User: What is the starting design, and how does it sit on its target?

The target, a polyhydroxyalkanoic acid system protein from Gammaproteobacteria: MATINIARSHQLPLDEIKQQAEQLAQNLIRRIGGKYRWQGDTVHYTYSGVKARIDCGEGDILIDIKLNFLASVFRGTIEEEVRETLDKHLA

The starting binder, a nanobody: QVQLVETGGGLVQAGGSLRLSCAASGNISNIYRMGWFRQAPGKQRELVAAIRDDGIPIYADSVKGRFTISRDNTKGSVYLQMNSLKPEDTAVYYCAARWRPDGDGNSYYWGRGTQVTVSS

Reply: It lies against the target's strands and neighboring loops. All structures and outcomes here are computed, and none comes from an experiment. Numbering runs sequentially along each chain, without an antibody scheme.

The binder's Arg33, Arg52 and Arg98 form salt bridges with the target's Asp60, Asp64 and Asp41, respectively, while binder Asp54 pairs with target Arg53. Binder Ala50 and Ile58 rest against target Leu62. The framework also takes part, with backbone hydrogen bonds to the target's Ser9 and Gln11.

User: The first candidate combines A50L, G105S and Y108T. How does it fare?

Reply: Predicted affinity is lower. Originally, Ala50 meets target Leu62, Gly105 grazes target Asp41, and Tyr108 lies on the target's Gly57 and Glu58 while hydrogen-bonding to its Asp60. Threonine may be too short to replace that ring, but the candidate has no reliable placement, and the edits cannot be judged separately.

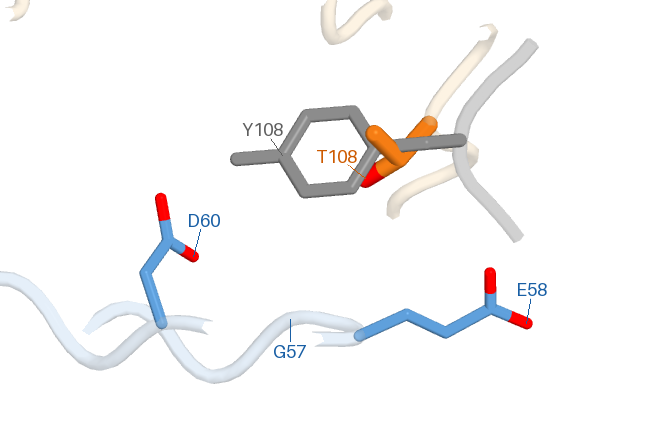
Y108T beside target Gly57, Glu58 and Asp60, with the old side chain gray, the new one orange and target residues blue. The close-ups each come from a single predicted structure, whose polar contacts are dashed; only those that persist from model to model count as bonds in the text.

User: What about R52T, D102N and N106S?

Reply: This set is predicted to diminish binding. It removes Arg52's salt bridge to target Asp64, but also its like-charge encounter with target Arg53. The other two positions only skim the target. With the new pose uncertain, the cause remains open.

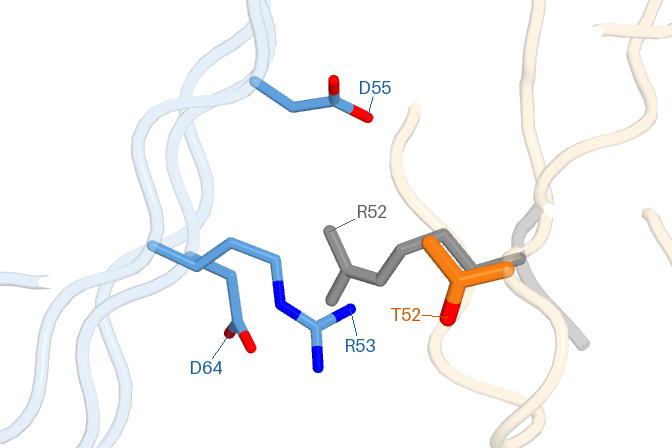
R52T with target Arg53, Asp55 and Asp64.

User: And Y32R with D54F and N106Q?

Reply: Predicted affinity falls, and no dependable pose emerges. The edits give up Tyr32's hydrogen bond to target Asp55 and Asp54's pairing with target Arg53, while Asn106 is peripheral. Arginine could in principle suit an aspartate, but nothing shows such a pair forming.

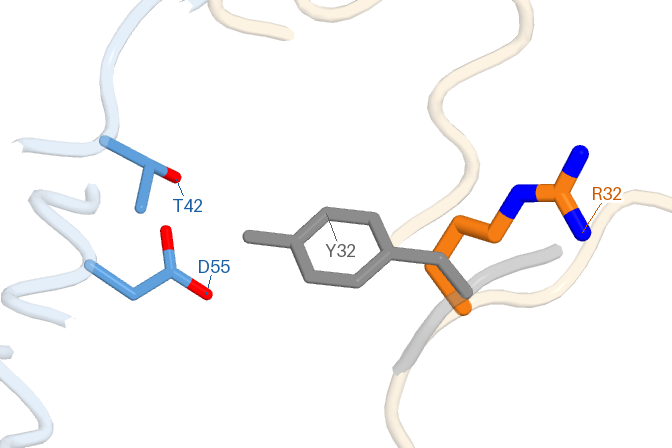
Y32R near target Thr42 and Asp55.

User: What does G105L do alone?

Reply: It is predicted to diminish binding. Gly105, in CDR3, only brushes target Asp41. The loop may need glycine's flexibility or small size, though the candidate's placement is too uncertain to tell.

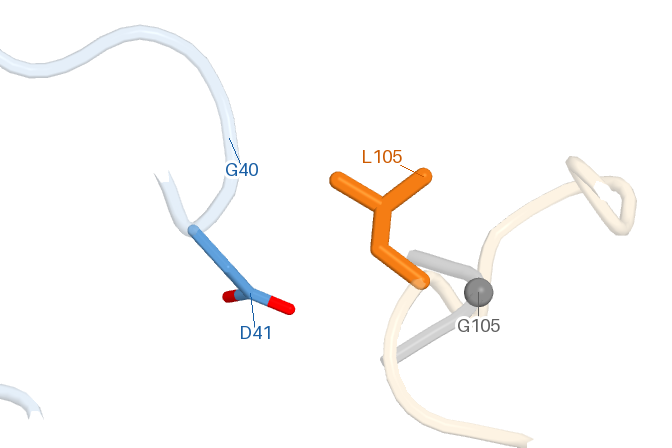
G105L near target Gly40 and Asp41.

User: Suppose A50W, I56Y and Y108R go in together.

Reply: Predicted affinity is lower. Tryptophan puts a bulky ring where Ala50 meets target Leu62, arginine replaces Tyr108's ring and hydroxyl, and tyrosine enlarges a position with only faint contact. Crowding is plausible, but there is no trustworthy pose to confirm it.

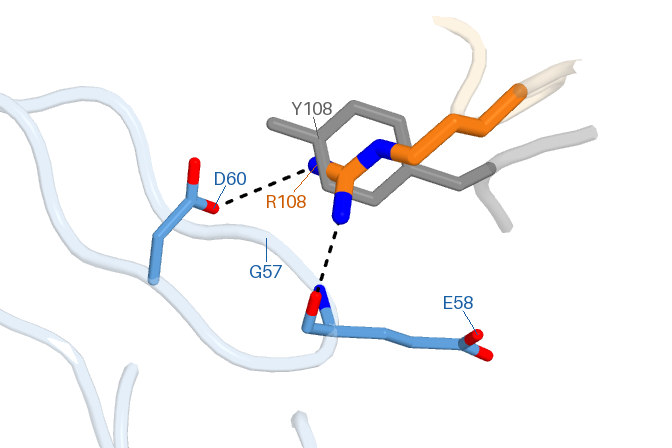
Y108R with target Gly57, Glu58 and Asp60.

User: How about S107Y?

Reply: The edit is predicted to diminish binding. Ser107 just reaches target Glu58, and the tyrosine version does not settle into a clear pose. That slight original contact does not explain the loss.

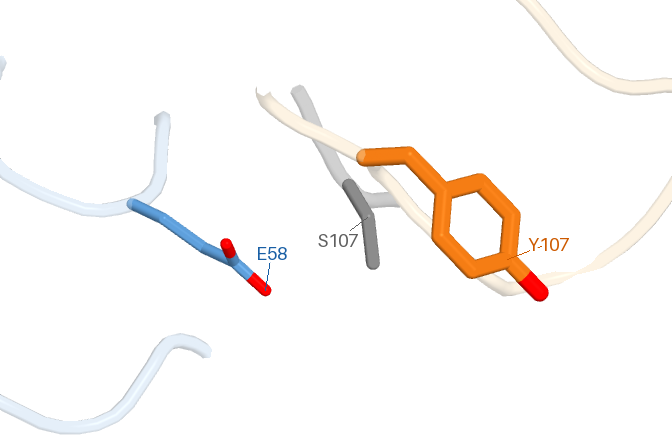
S107Y beside target Glu58.

User: What happens with R98L?

Reply: Predicted affinity is far lower, with no convincing placement. Arg98 forms a salt bridge with target Asp41 and a hydrogen bond to the backbone of target Cys56. Leucine's side chain can do neither, which suggests this acidic patch needs a charged, polar partner.

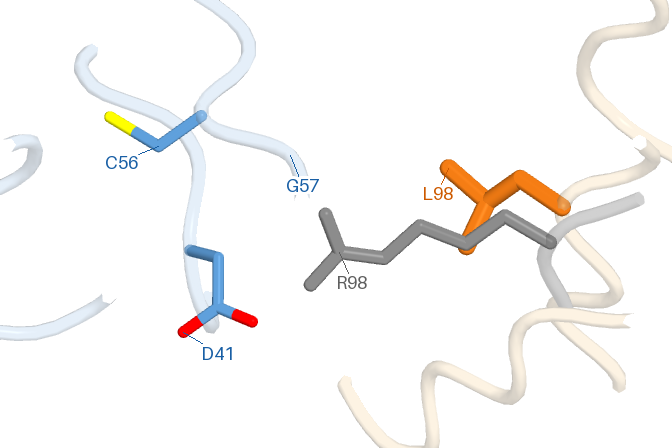
R98L with target Asp41, Cys56 and Gly57.

User: And R52T paired with I58F?

Reply: The pair is predicted to boost binding greatly, and this becomes the working design. Ile58, in CDR2, touches the target's Ala7 and Leu62. Phe58 keeps both and spreads onto Asn5, Ile63 and Asp64, as a flat ring can across neighboring strands.

Thr52 makes no lasting contact, so the bridge to target Asp64 disappears along with the likely repulsion from target Arg53. Either edit, or both, could account for the gain.

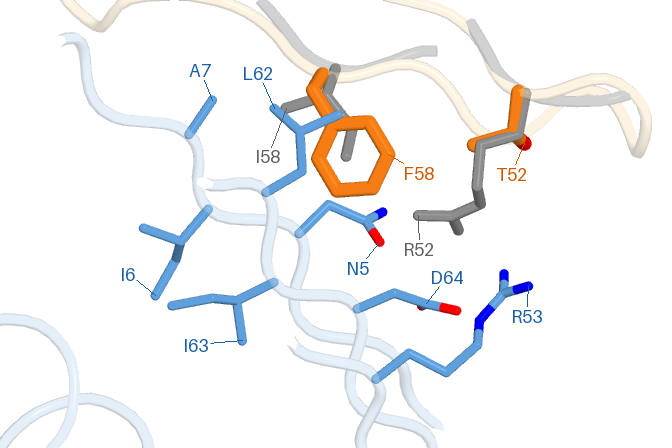
I58F and R52T with target Asn5, Ala7, Arg53, Leu62, Ile63 and Asp64.

User: From that working design, what does F58Y do?

Reply: Predicted affinity is about the same, so Phe58 stays. Tyrosine still covers the target's Asn5, Leu62 and Asp64 and adds a hydrogen bond to its Arg53, but loses Ala7 and Ile63. The gains and losses seem to cancel.

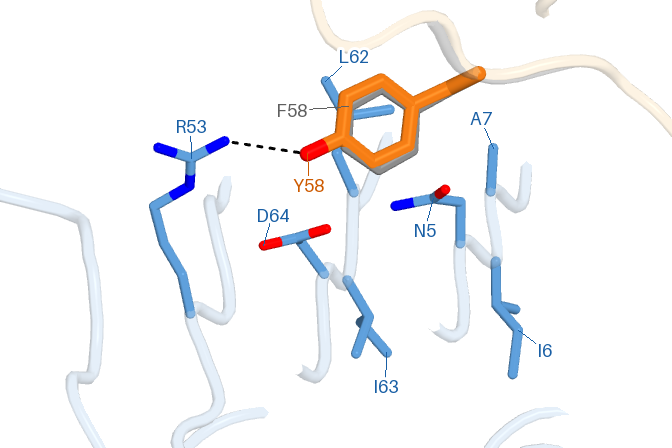
F58Y among target Asn5, Ala7, Arg53, Leu62, Ile63 and Asp64.

User: Next is R33Y with Y59R and S107A.

Reply: These are predicted to diminish binding sharply. In the working design, Arg33 bridges the target's Asp55 and Asp60. Tyr33 still touches target Leu62 and hydrogen-bonds to Asp55, but has no charge to offer.

Binder Tyr32 also shifts from target Asp55 to Arg53, and the salt bridges from binder Asp54 to Arg53 and binder Arg98 to Asp41 vanish. Positions 59 and 107 remain marginal. Lost charge pairing is a likely cause, though no edit is isolated.

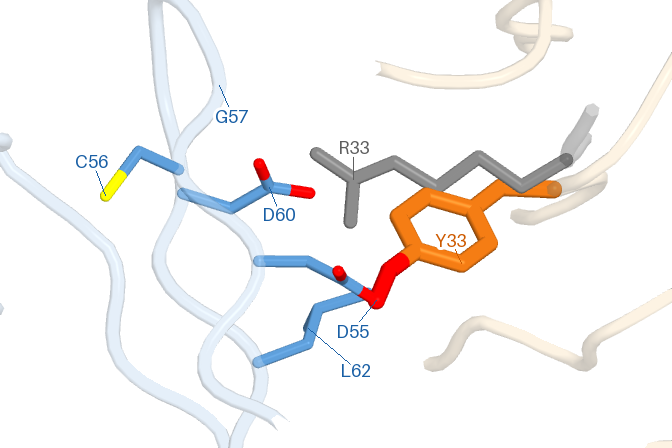
R33Y with target Asp55, Asp60 and Leu62.

User: What about R33M, D54F and R98N together?

Reply: Predicted affinity drops steeply, and the binder's position becomes uncertain. All three edits neutralize salt-bridging residues: the arginines serve the target's Asp41, Asp55 and Asp60, and Asp54 serves its Arg53. This again suggests that complementary charges matter, without separating their contributions.

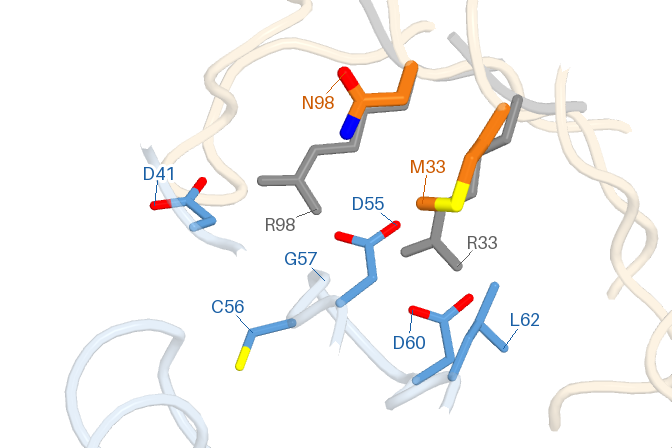
R33M and R98N, laid onto the earlier design's pose, with target Asp41, Asp55 and Asp60.

User: Does D102L change anything?

Reply: Predicted binding is essentially unchanged, and the edit is not kept. Neither aspartate nor leucine holds a contact with the target, so the added hydrophobic surface apparently has nothing to cover.

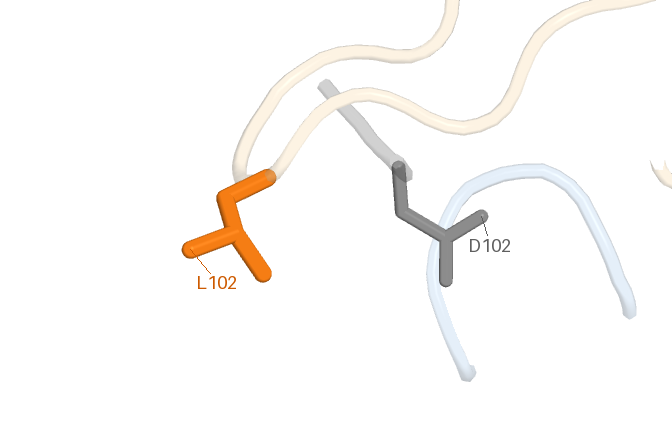
D102L, with the old binder laid onto the new pose and no target residue close enough to draw.

User: How does F58L compare?

Reply: Predicted affinity is much lower, and the pose is unresolved. Leucine is hydrophobic too, but lacks the broad face that Phe58 lays across the target's Asn5, Ala7 and Leu62 through Asp64. Since tyrosine is tolerated, ring shape seems to matter.

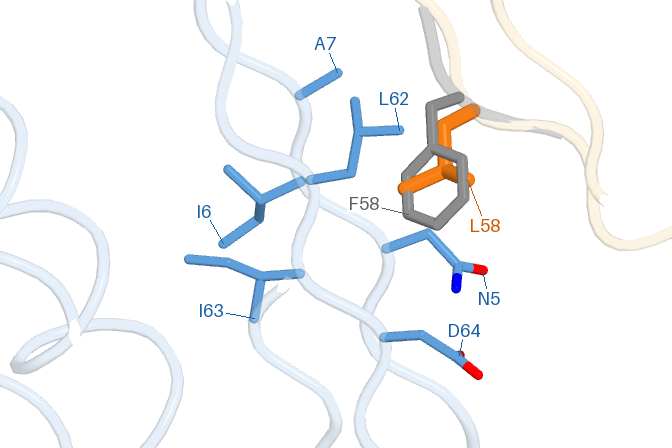
F58L with target Asn5, Ala7, Leu62, Ile63 and Asp64.

User: And F58D?

Reply: It is predicted to diminish binding severely, again without a reliable pose. Aspartate removes the ring and would put a negative charge near the target's hydrophobic Leu62 and acidic Asp64, probably a poor match for both.

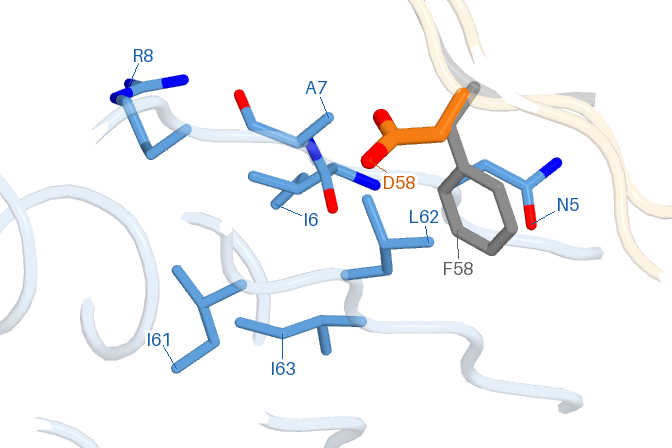
F58D, laid onto the earlier design's pose, with target Asn5, Ala7, Leu62 and Ile63.

User: What about its neighbor, with Y59F?

Reply: Predicted affinity holds level, and Tyr59 stays. Either ring only grazes target Ala7, so the hydroxyl appears to contribute little.

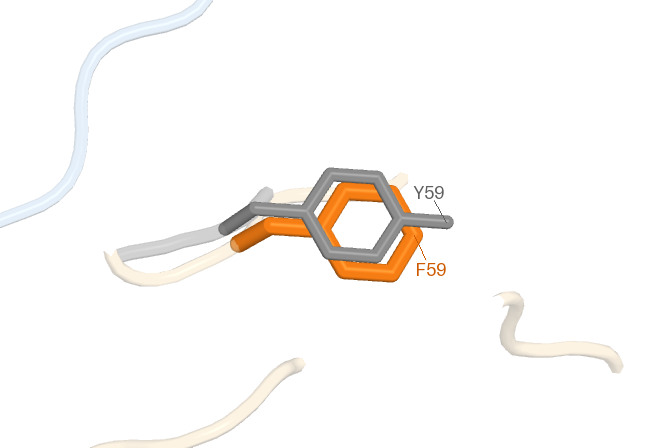
Y59F, with no target residue close enough to draw.

User: What does R98K do?

Reply: It is predicted to boost binding and joins the working design. By now Arg98 bridges the target's Asp41 and Asp55. Lysine releases Asp41 but keeps Asp55 and the hydrogen bond to the target's Cys56 backbone, while binder Trp110 gains a hydrogen bond to target Glu58. Unlike leucine, lysine preserves the charge, and its smaller tip may let the surroundings fit better.

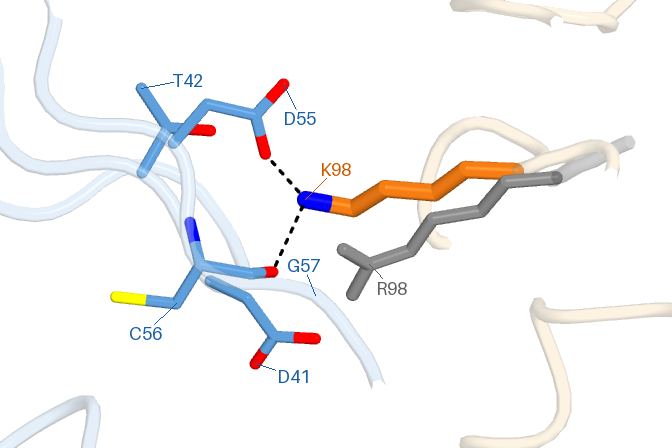
R98K with target Asp41, Asp55 and Cys56.

User: Then D54W?

Reply: Predicted affinity is lower. Tryptophan leans against target Arg53 but cannot reproduce Asp54's salt bridge, probably the more useful interaction. Binder Lys98 also moves from the target's Asp55 and Cys56 to its Asp41.

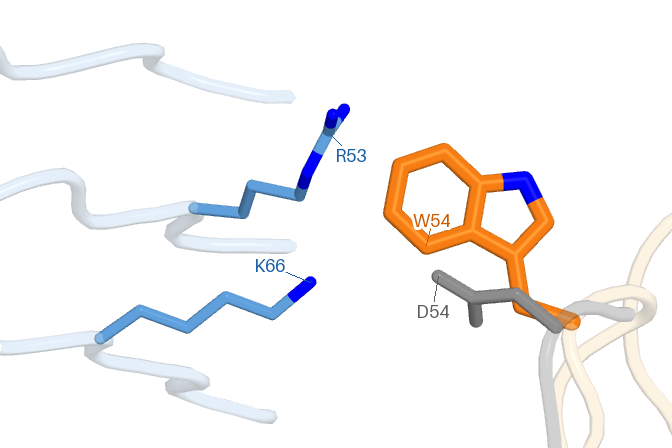
D54W near target Arg53 and Lys66.

User: How does W99Q fare?

Reply: Predicted affinity is higher, and the edit is carried forward. Neither residue has a persistent target contact. Neighboring Lys98 trades the target's Asp55 and Cys56 for its Asp41, but the same switch accompanies D54W, so the contacts do not explain the gain. An effect on CDR3's shape is possible.

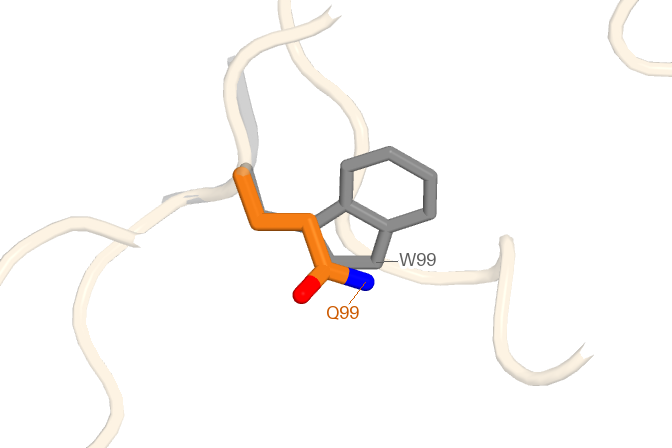
W99Q, with no target residue close enough to draw.

User: And Y32S, P57K and N106T together?

Reply: They are predicted to boost binding, and all three enter the working design. Ser32 gives up tyrosine's contacts with target Asp55, which binder Arg33 now lies against. Lys57, like proline, only skims target Asn5, and Thr106 newly brushes the target's Gly40 and Asp41.

Binder Phe58 extends to target Ile6, while Lys98 leaves target Asp41 and hydrogen-bonds to Thr42. The interface may settle more closely, but no single edit can be credited.

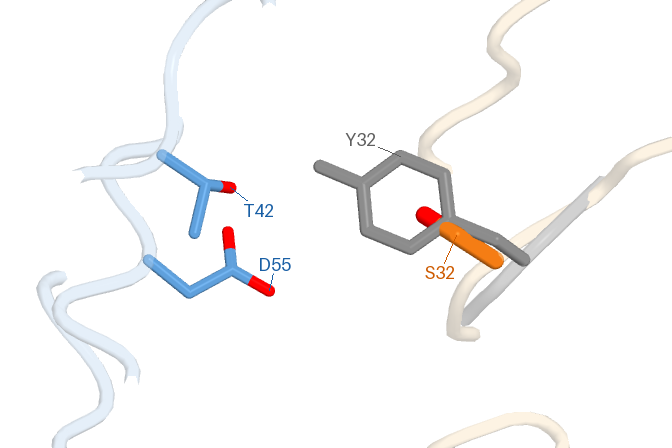
Y32S near target Thr42 and Asp55.

User: Which design is best overall?

Reply: This last one, carrying Y32S, R52T, P57K, I58F, R98K, W99Q and N106T. Its predicted affinity is far higher than the starting design's, and its interface is modelled with confidence.

Its sequence: QVQLVETGGGLVQAGGSLRLSCAASGNISNISRMGWFRQAPGKQRELVAAITDDGIKFYADSVKGRFTISRDNTKGSVYLQMNSLKPEDTAVYYCAAKQRPDGDGTSYYWGRGTQVTVSS

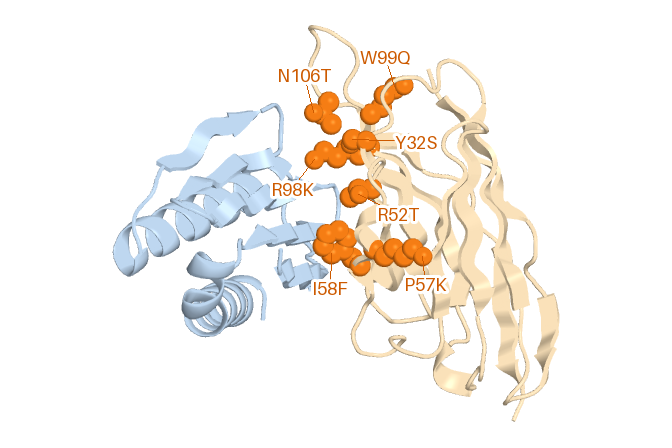
The final complex, with the target pale blue, the binder pale orange and side chains that differ from the start as orange spheres.

User: So what does this target want from a binder?

Reply: The predictions favor an aromatic ring at binder position 58, either phenylalanine or tyrosine, covering the strands around target Leu62. They also favor complementary charges: Arg33 facing the target's Asp55 and Asp60, lysine at 98 beside its Asp55 and Cys56 backbone, and Asp54 facing its Arg53.

Around that core, binder Tyr108 and Trp110 engage the region around target Glu58, Ala50 meets target Leu62, and framework residues Phe37, Gln44, Arg45 and Leu47 hold the target's Ser9, Gln11, Gly59 and Asp60. Their individual importance is less certain, since none is edited alone.

The predictions argue against leucine or aspartate at binder position 58, against removing the charges at 54 and 98, and probably 33, and against bulky replacements at 105 and 107.